Side-chain substitutions in a minibinder against retinoic acid receptor responder protein 2

The target is retinoic acid receptor responder protein 2 from the fish group Clupeocephala, and the sequence used may be one domain of it. The binder is an 88-residue helical miniprotein.

Target sequence: MPVFLLFMLVSAGLFLDSSEAQEDLSKLSENHRKGVEMAVEQINSHQTIKSVFLFFRSLDKSEIDGGFGVSYPFHHFNLKATRCPKGTKDPNPTKCAFRNDRPLIDCGICYKIYNGEIQNEPKPYIHCIHKPQLTQDLLNTRIDHCKKMSYTNGSPSLLAAIKP

Starting binder: QSAKEKVKEALEKGESDEKIAKLLFEYMEEYLKENGEYREKGLIEEAKKSRESMKEFFEFFLEEFEELSNNPETREELKEEIEFVANL

Backbone model:
């Protein structure tokens, strides 16, 4: 086995942690699934990848209630490289076996939902890095972005308080 | 002794592929943490220099490891992966 492939297997945790279980994307709520799909598209748009990345598992999910049909989901999850080449049509875990020779991608996302629809304003926050780069400070920064998003984009409660 | 120096020594001594792979993973982890810290602190020039140093080391590794020299498809695949790591 080439040394670089062994390197990637160790980075992906193959030798150290067998408790990481794949989760089915279809079991996420529609709003969380749409958020994951945004992150997957961003990662797979990189010009230098050769293999498609897909959703692997959720680590944390939460939601800030903005009232009046508004919420701000936060989702911490991992993406994992597959054996499907870039450009594969309709990639999914049934067609595309996960490979264990690449680092996981760790993502934290936050976006506004209004009446069940993801809003483009404010712009969705999507932050993905290689998992070994993840720190507690970075996790806190991701959560702070979501809190700030809920504060700085108008309060439905303020508008309701003004009207009789 | 830096993880980079450990890899160089292991190559010179003809250590096992497994030991070399482990040392490469230690180096990559060290790079990712250091580069991530520079980026978090807004140290743009330090992050750039760190990334270029990582790329230079892998160019050295690609040239020194005969198995990759004799397999140009695998060599090209490794180069593309290093670029992805550098640009994420």
């Amino acid at each position: 086995m080439p040394v670089f492939l062994l390197f990637m297997l160790v980075s992906a945790g193959l030798f150290l942690d067998s408790s990481e279980a794949q989760e089915d994307l279809s079991k996420l709520s529609e709003n969380h699934r749409k958020g994951v799909e945004m992150a997957v598209e961003q990662i797979n748009s990189h010009q230098t990848i050769k293999s498609v990345f897909l959703f692997f598992r959720s680590l944390d999910k939460s939601e800030i209630d903005g009232g009046f049909g508004v919420s701000y989901p936060f989702h911490h999850f991992n993406l994992k490289a597959t054996r499907c080449p870039k450009g594969t049509k309709d990639p999914n875990p049934t067609k595309c076996a996960f490979r264990n020779d690449r680092p996981l991608i760790d993502c934290g996302i936050c976006y506004k939902i209004y009446n069940g629809e993801i809003q483009n304003e404010p712009k969705p926050y999507i932050h993905c890095i290689h998992k070994p780069q993840l720190t507690q400070d970075l996790l806190n920064t991701r959560i702070d972005h979501c809190k700030k998003m809920s504060y700085t984009n108008g309060s439905p409660s303020l508008l309701a308080a003004i009207k009789p | 002794q830096s993880a980079k120096e450990k890899v160089k020594e292991a190559l010179e001594k003809g250590e096992s592929d497994e030991k070399i792979a482990k040392l490469l993973f230690e180096y990559m982890e060290e790079y990712l943490k250091e580069n991530g810290e520079y980026r978090e602190k807004g140290l743009i020039e330090e992050a750039k220099k760190s990334r270029e140093s990582m790329k230079e080391f892998f160019e050295f590794f690609l040239e020194e490891f005969e198995e990759l020299s004799n397999n140009p498809e695998t060599r090209e695949e490794l180069k593309e992966e290093i670029e992805f790591v550098a640009n994420l």

The site includes a largely hydrophobic patch formed by target Ile49, Phe53, Ile105, Ile129 and His130, bordered by the basic Lys50 and Arg102. The binder's fourth helix and C-terminus lie here, while its second helix reaches target Pro132, Gln133 and Asp137. The starting model also touches the target's hydrophobic N-terminal segment.

All structures and binding effects described here are computed, not measured in the laboratory. Each mutant is made from, and compared with, the best design so far, called the parent.

1. The first mutant is p.Phe58Ile + p.Phe65Leu + p.Glu80Asp. Binder Phe58 has no regular target contact, Phe65 rests on target Val3, and Glu80 forms a salt bridge with target Lys50. In complex with the target, this is predicted to be an affinity-reducing change, and the parent stays. No reliable pose emerges. Smaller hydrophobic residues may loosen the binder's core, or the shorter acid may miss the lysine.

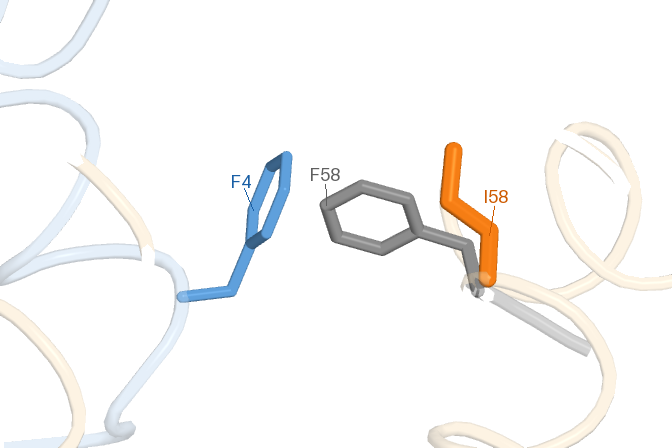
The p.Phe58Ile substitution near target Phe4, laid onto the parent's pose, with the old side chain gray, the new one orange and target residues blue. Here and below, any dashes link polar atoms that lie close in one sampled model; the description keeps to bonds found in a majority of the models.

2. The substitution p.Glu77Asp shortens a fourth-helix acid that only grazes target Lys50 and Arg102. Of the two designs, the better predicted binder is the mutant, which becomes the parent. Asp77 lies against Lys50 and forms a salt bridge with it, while binder Leu24 leaves target Phe7. The shorter side chain plausibly holds its charge in a better place on this basic edge.

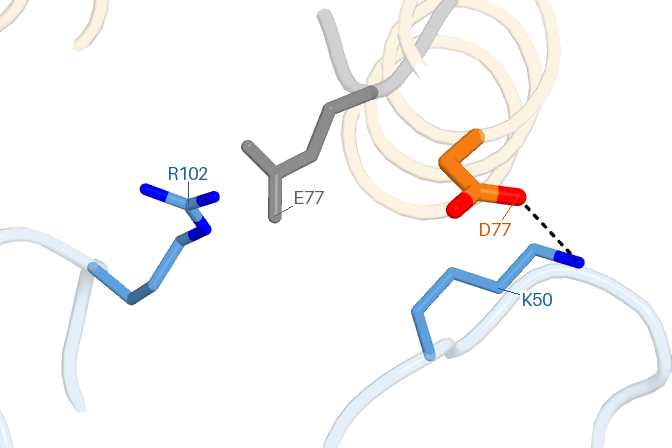
The p.Glu77Asp substitution with target Lys50 and Arg102.

3. In p.Glu29Tyr + p.Asn87His + p.Leu88Phe, binder Glu29 starts against target Pro132, Asn87 has no consistent partner, and Leu88 sits on target Ile43, Ile105, Ile129 and His130. As a result of these substitutions, predicted affinity decreases, and none is kept. Tyr29 adds target Pro103, His87 brushes target His46, and Phe88 adds target His46 and Cys128. Binder Asp77 gains a salt bridge to target Arg102, but binder Phe84 loses target Thr48. These mostly richer contacts do not explain the decline.

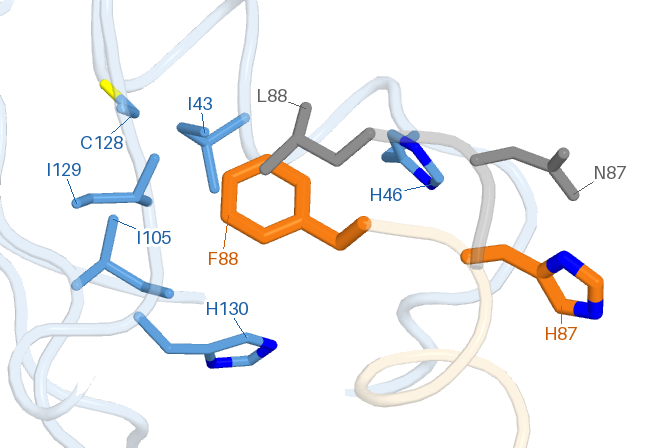
The p.Leu88Phe and p.Asn87His substitutions with target Ile43, His46, Ile105, Cys128, Ile129 and His130.

4. The mutant p.Glu29Asp + p.Glu40Val + p.Val85Pro alters three contacts. Binder Glu29 touches target Pro132, Glu40 hydrogen-bonds to target Thr135 near the like-charged Asp137, and Val85 makes a backbone hydrogen bond with target His130. The combination is predicted to be strongly affinity-reducing and is discarded. The complex has no dependable pose. Proline is a reasonable suspect because it distorts helices, although it is not tested alone.

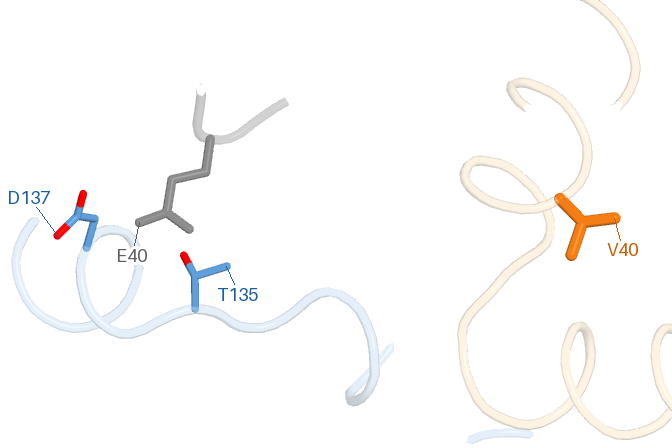
The p.Glu40Val substitution, laid onto the parent's pose, with target Thr135 and Asp137.

5. Next is p.Phe25Trp + p.Gly36Ser + p.Glu81Asp. Binder Phe25 lies along target Asp101, Arg102 and Pro103, Gly36 skims target Gln133 and Thr135, and Glu81 touches target Lys50 and pairs with Arg102. Between parent and mutant, the better predicted binder is the parent, by a wide margin. The mutant's placement is uncertain. A larger ring and a shorter acid could both disturb the fit around Arg102.

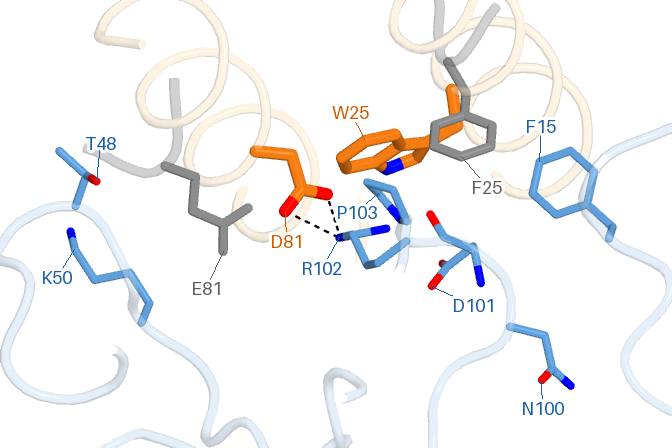
The p.Phe25Trp and p.Glu81Asp substitutions with target residues including Lys50, Asp101, Arg102 and Pro103.

6. The pair p.Phe25Met + p.Glu29Tyr replaces the binder ring on target Asp101, Arg102 and Pro103 and the acid on target Pro132. Computed affinity falls as a result, so the parent is retained. Both new residues touch target Phe15, with Tyr29 also keeping Pro132 and Met25 leaving the loop altogether. Among other changes, binder Phe84 loses target Thr48. A flexible methionine may cover the Arg102 loop less well than a flat ring does.

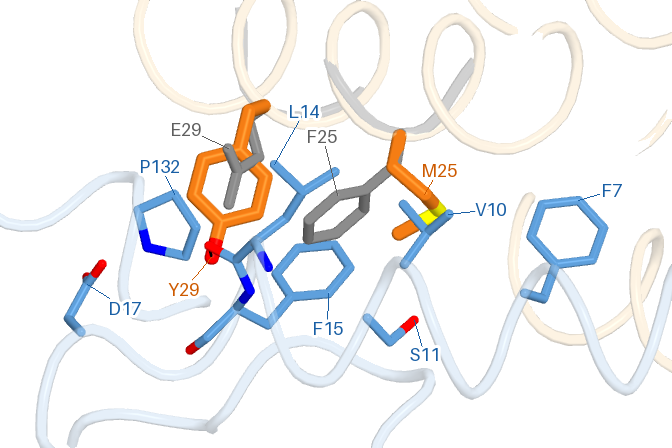
The p.Phe25Met and p.Glu29Tyr substitutions, with the parent laid onto the new pose, near target residues including Leu14, Phe15 and Pro132.

7. The substitution p.Glu67Lys reverses a third-helix charge that has no lasting target contact in the parent. This is modelled as a strongly affinity-reducing change and is not kept. No trustworthy pose is found, and direct contacts offer no explanation. Added positive charge might disturb the binder's own helices or its approach to a basic surface.

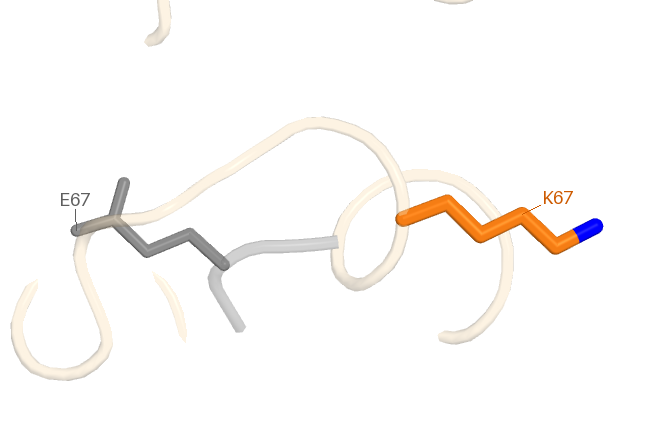
The p.Glu67Lys substitution, laid onto the parent's pose, with no target residue close enough to draw.

8. In p.Leu32Val + p.Asn35Leu + p.Glu83Leu, binder Leu32 initially nestles among target Pro103, His130, Pro132 and Gln133. Asn35 hydrogen-bonds to target Gln133, and Glu83 just reaches target Thr48. Of the two designs, the parent is by far the better predicted binder and remains in place. The mutant has no well-defined pose. Valine has less reach and leucine cannot hydrogen-bond through its side chain, so the hold around Gln133 may weaken twice over.

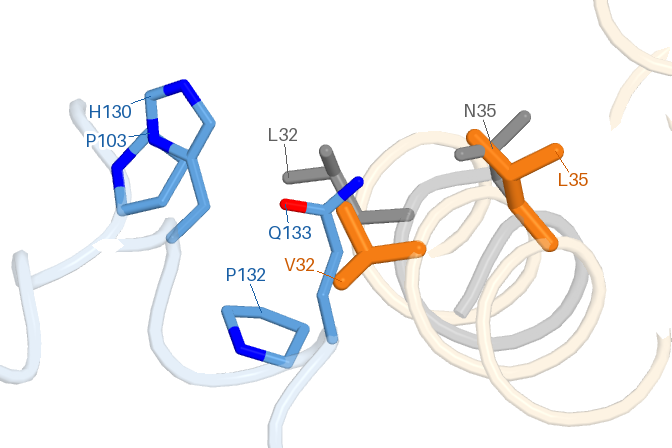
The p.Leu32Val and p.Asn35Leu substitutions, laid onto the parent's pose, with target Pro103, His130, Pro132 and Gln133.

9. The mutant p.Glu29Tyr + p.Asn35Gln changes the binder acid on target Pro132 and the amide bonded to target Gln133. With these substitutions, predicted affinity increases, and both pass into the new parent. The pose shifts: Tyr29 spans target Pro103 and Pro132, and Gln35 keeps the hydrogen bond. Binder Glu40 gains a bond to the backbone of target Gln136, while binder Phe25 and Leu32 give up Pro103. Aromatic rings stack well on proline, but Tyr29 also appears in two less favored mutants, so it may need the longer amide beside it.

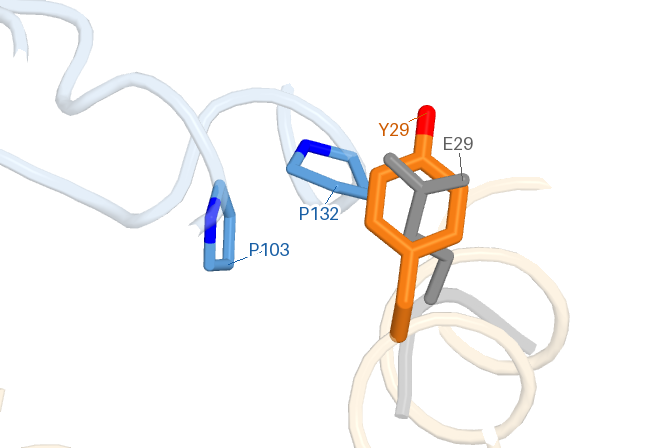
The p.Glu29Tyr substitution with target Pro103 and Pro132.

10. The substitution p.Glu40Ser removes a binder acid that touches target Thr135 and hydrogen-bonds to the backbone of Gln136. The change is predicted to be affinity-reducing, and the parent stands. Ser40 contacts target Thr135 and Asp137 without that bond. The pose shifts, and binder Asp77 and Glu81 no longer lie against target Lys50. In this background, the lost bond and the looser fit at the lysine may account for the decline.

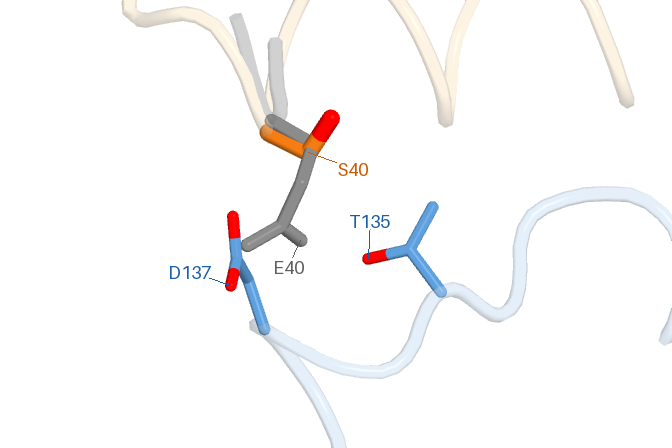
The p.Glu40Ser substitution, with the parent laid onto the new pose, near target Thr135 and Asp137.

11. The pair p.Leu32Trp + p.Phe84Asp affects two well-embedded binder residues. Leu32 contacts target His130, Pro132 and Gln133, while Phe84 covers target His46, Thr48, Phe53 and Ile105. Of parent and mutant, the parent is much the better predicted binder and is kept. The mutant cannot be placed with confidence. Burying a carboxylate on a hydrophobic patch is probably costly, and tryptophan may also crowd position 32.

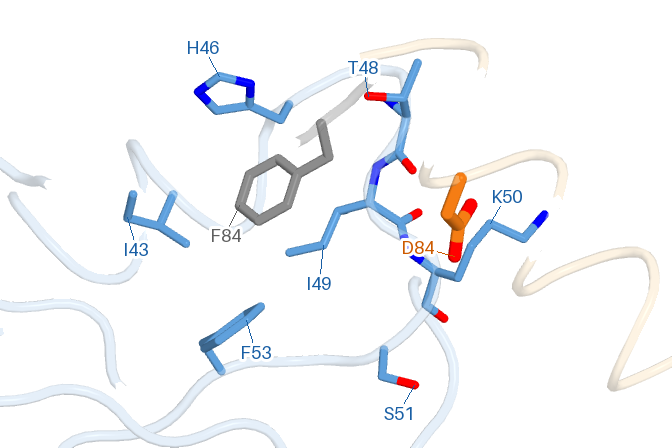
The p.Phe84Asp substitution, laid onto the parent's pose, with target residues including His46, Thr48, Ile49 and Phe53.

12. The mutant p.Glu80Gln + p.Glu81Leu + p.Glu83Asn neutralizes three fourth-helix acids. Binder Glu80 pairs with target Lys50, Glu81 pairs with target Arg102, and Glu83 touches target Thr48. As a result, predicted affinity drops sharply, and the mutant is set aside. No convincing pose remains, which suggests that this basic edge needs opposing charge.

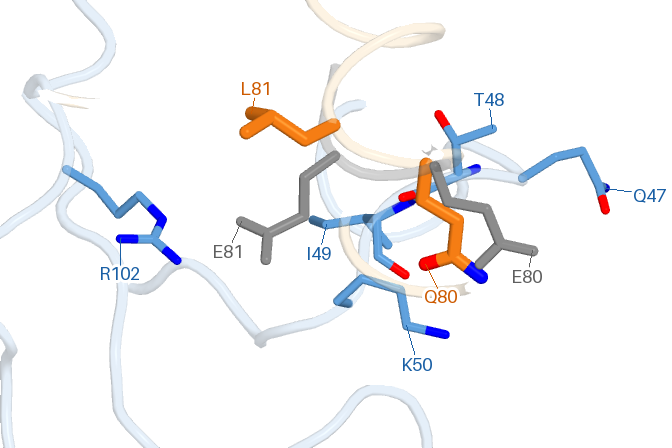
The p.Glu81Leu and p.Glu80Gln substitutions, laid onto the parent's pose, with target residues including Thr48, Lys50 and Arg102.

13. In p.Glu40Ser + p.Asn87His + p.Leu88Phe, binder Glu40 starts on target Thr135 and Gln136, Asn87 lacks a regular partner, and Leu88 rests on target Ile105, Ile129 and His130. The combination is predicted to be affinity-enhancing and becomes the parent. Ser40 touches target Thr135 and Asp137, His87 meets target Thr48, and Phe88 extends to target Ile43, His46 and Cys128. Binder Asp77 trades target Lys50 for salt bridges with Arg99 and Arg102, despite nearing Asp101. Since Ser40 alone is unfavorable, the C-terminal pair appears to help here, perhaps by filling the patch more completely. Its presence in the third mutant shows that the benefit depends on context.

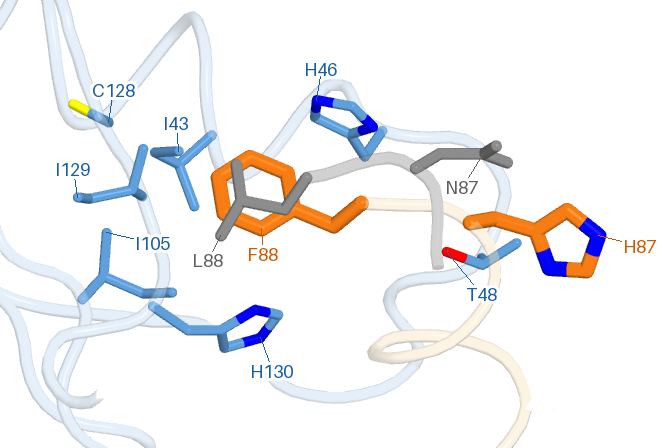
The p.Leu88Phe and p.Asn87His substitutions with target Ile43, His46, Thr48, Ile105, Cys128, Ile129 and His130.

14. The pair p.Phe25Met + p.Tyr38Leu removes two second-helix rings. Binder Phe25 lies against target Arg102, and Tyr38 makes no persistent target contact. Of the two designs, the better predicted binder is the parent by a large margin, so it stays. The mutant's pose is unresolved. Methionine may again be a poor partner for the arginine, or Tyr38 may support the binder's fold.

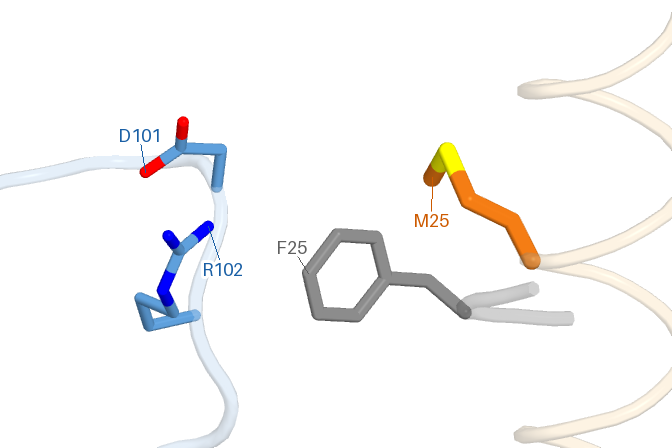
The p.Phe25Met substitution, laid onto the parent's pose, with target Asp101 and Arg102.

15. The mutant p.Glu37Ile + p.Glu81Asp + p.Glu83Met changes binder acids that respectively graze target Thr135, pair with target Arg102 and graze target Thr48. Computed affinity decreases greatly as a result, and nothing is carried forward. Each new residue keeps its predecessor's contacts, including the salt bridge, and binder Lys33 gains target Pro132. The contacts therefore leave the loss unexplained, although two negative charges are gone and two hydrophobic groups are probably left exposed.

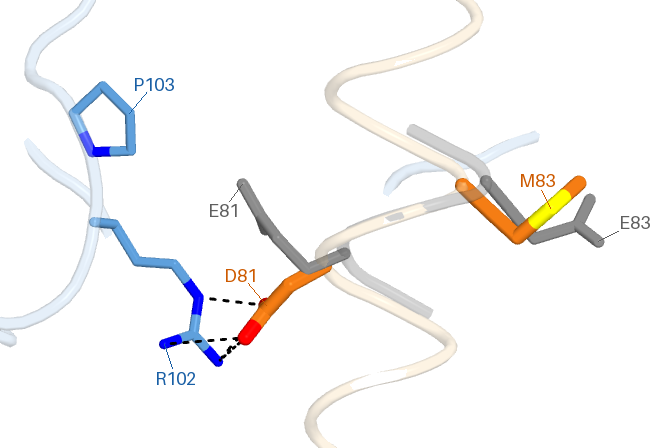
The p.Glu81Asp and p.Glu83Met substitutions with target Arg102 and Pro103.

16. The substitution p.Phe88Ser replaces the binder's terminal ring, which sits among target Ile43, His46, Ile105, Cys128, Ile129 and His130. This is predicted to be a strongly affinity-reducing change, and the parent is retained. No secure pose is obtained. A small polar side chain presumably leaves bare the surface that phenylalanine, and to a lesser extent leucine, can cover.

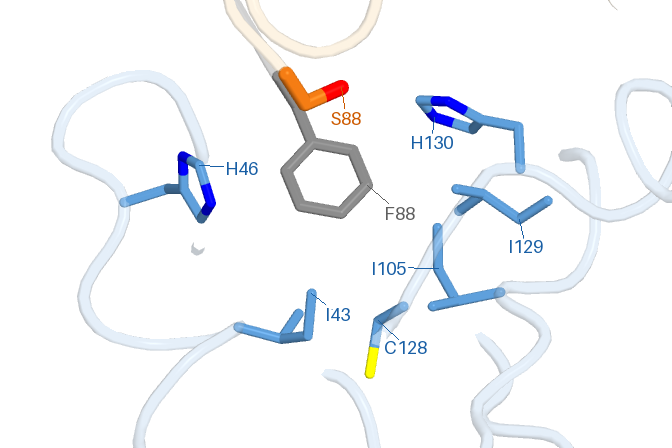
The p.Phe88Ser substitution with target Ile43, His46, Ile105, Cys128, Ile129 and His130.

17. The substitution p.His87Gln changes the binder residue lying against target Thr48. Between the two, the parent is much the better predicted binder and is kept. The mutant has no reliable pose. The imidazole may help seat the C-terminus in this background, but earlier parents manage with asparagine, and one contact hardly explains so large an effect.

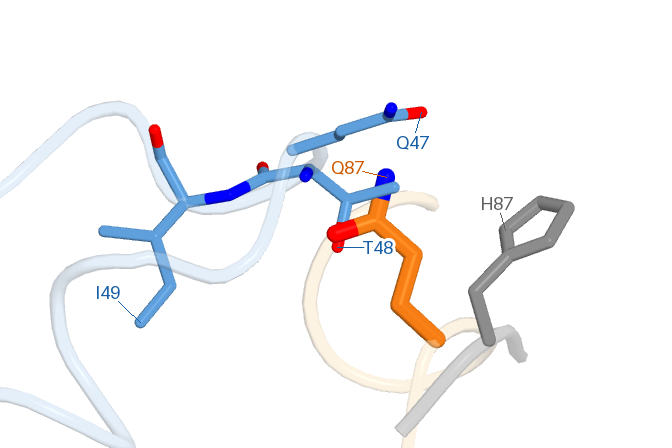
The p.His87Gln substitution, laid onto the parent's pose, with target Gln47, Thr48 and Ile49.

The best design overall is the thirteenth mutant, which differs from the start by p.Glu29Tyr + p.Asn35Gln + p.Glu40Ser + p.Glu77Asp + p.Asn87His + p.Leu88Phe. It is predicted to bind far better than the starting design, with a confidently modelled interface.

Final binder: QSAKEKVKEALEKGESDEKIAKLLFEYMYEYLKEQGEYRSKGLIEEAKKSRESMKEFFEFFLEEFEELSNNPETREDLKEEIEFVAHF

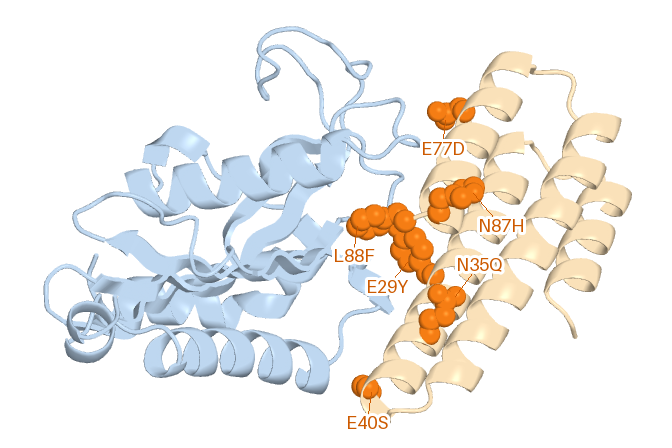
The whole final complex, with the target pale blue, the binder pale orange and side chains that differ from the start as orange spheres.

The predictions favor a binder that covers the target's hydrophobic patch with large nonpolar side chains. Binder Phe84 lies on target Ile49, Phe53, Ile105 and His130, Phe88 reaches from target Ile43 to His130, Val85 adds to the His130 contact, and His87 rests on target Thr48. Along the basic edge they favor acids, with binder Asp77 facing target Arg99 and Arg102, Glu80 beside Lys50, and Glu81 paired with Arg102. On the second helix they favor rings at binder positions 25 and 29, against target Arg102 and the two prolines, with leucine at 32 and a hydrogen-bonding amide at 35 for target Gln133. Ser40 is favored only in company with the C-terminal substitutions.

The clearest changes to avoid, each tested singly, are serine at binder position 88, glutamine at 87 and lysine at 67. Combined mutants also argue, less specifically, against a charge at 84, proline at 85, resizing Leu32, replacing Phe25 and neutralizing the fourth-helix acids. Because the same substitution can fare differently in different backgrounds, these predicted preferences are best applied together.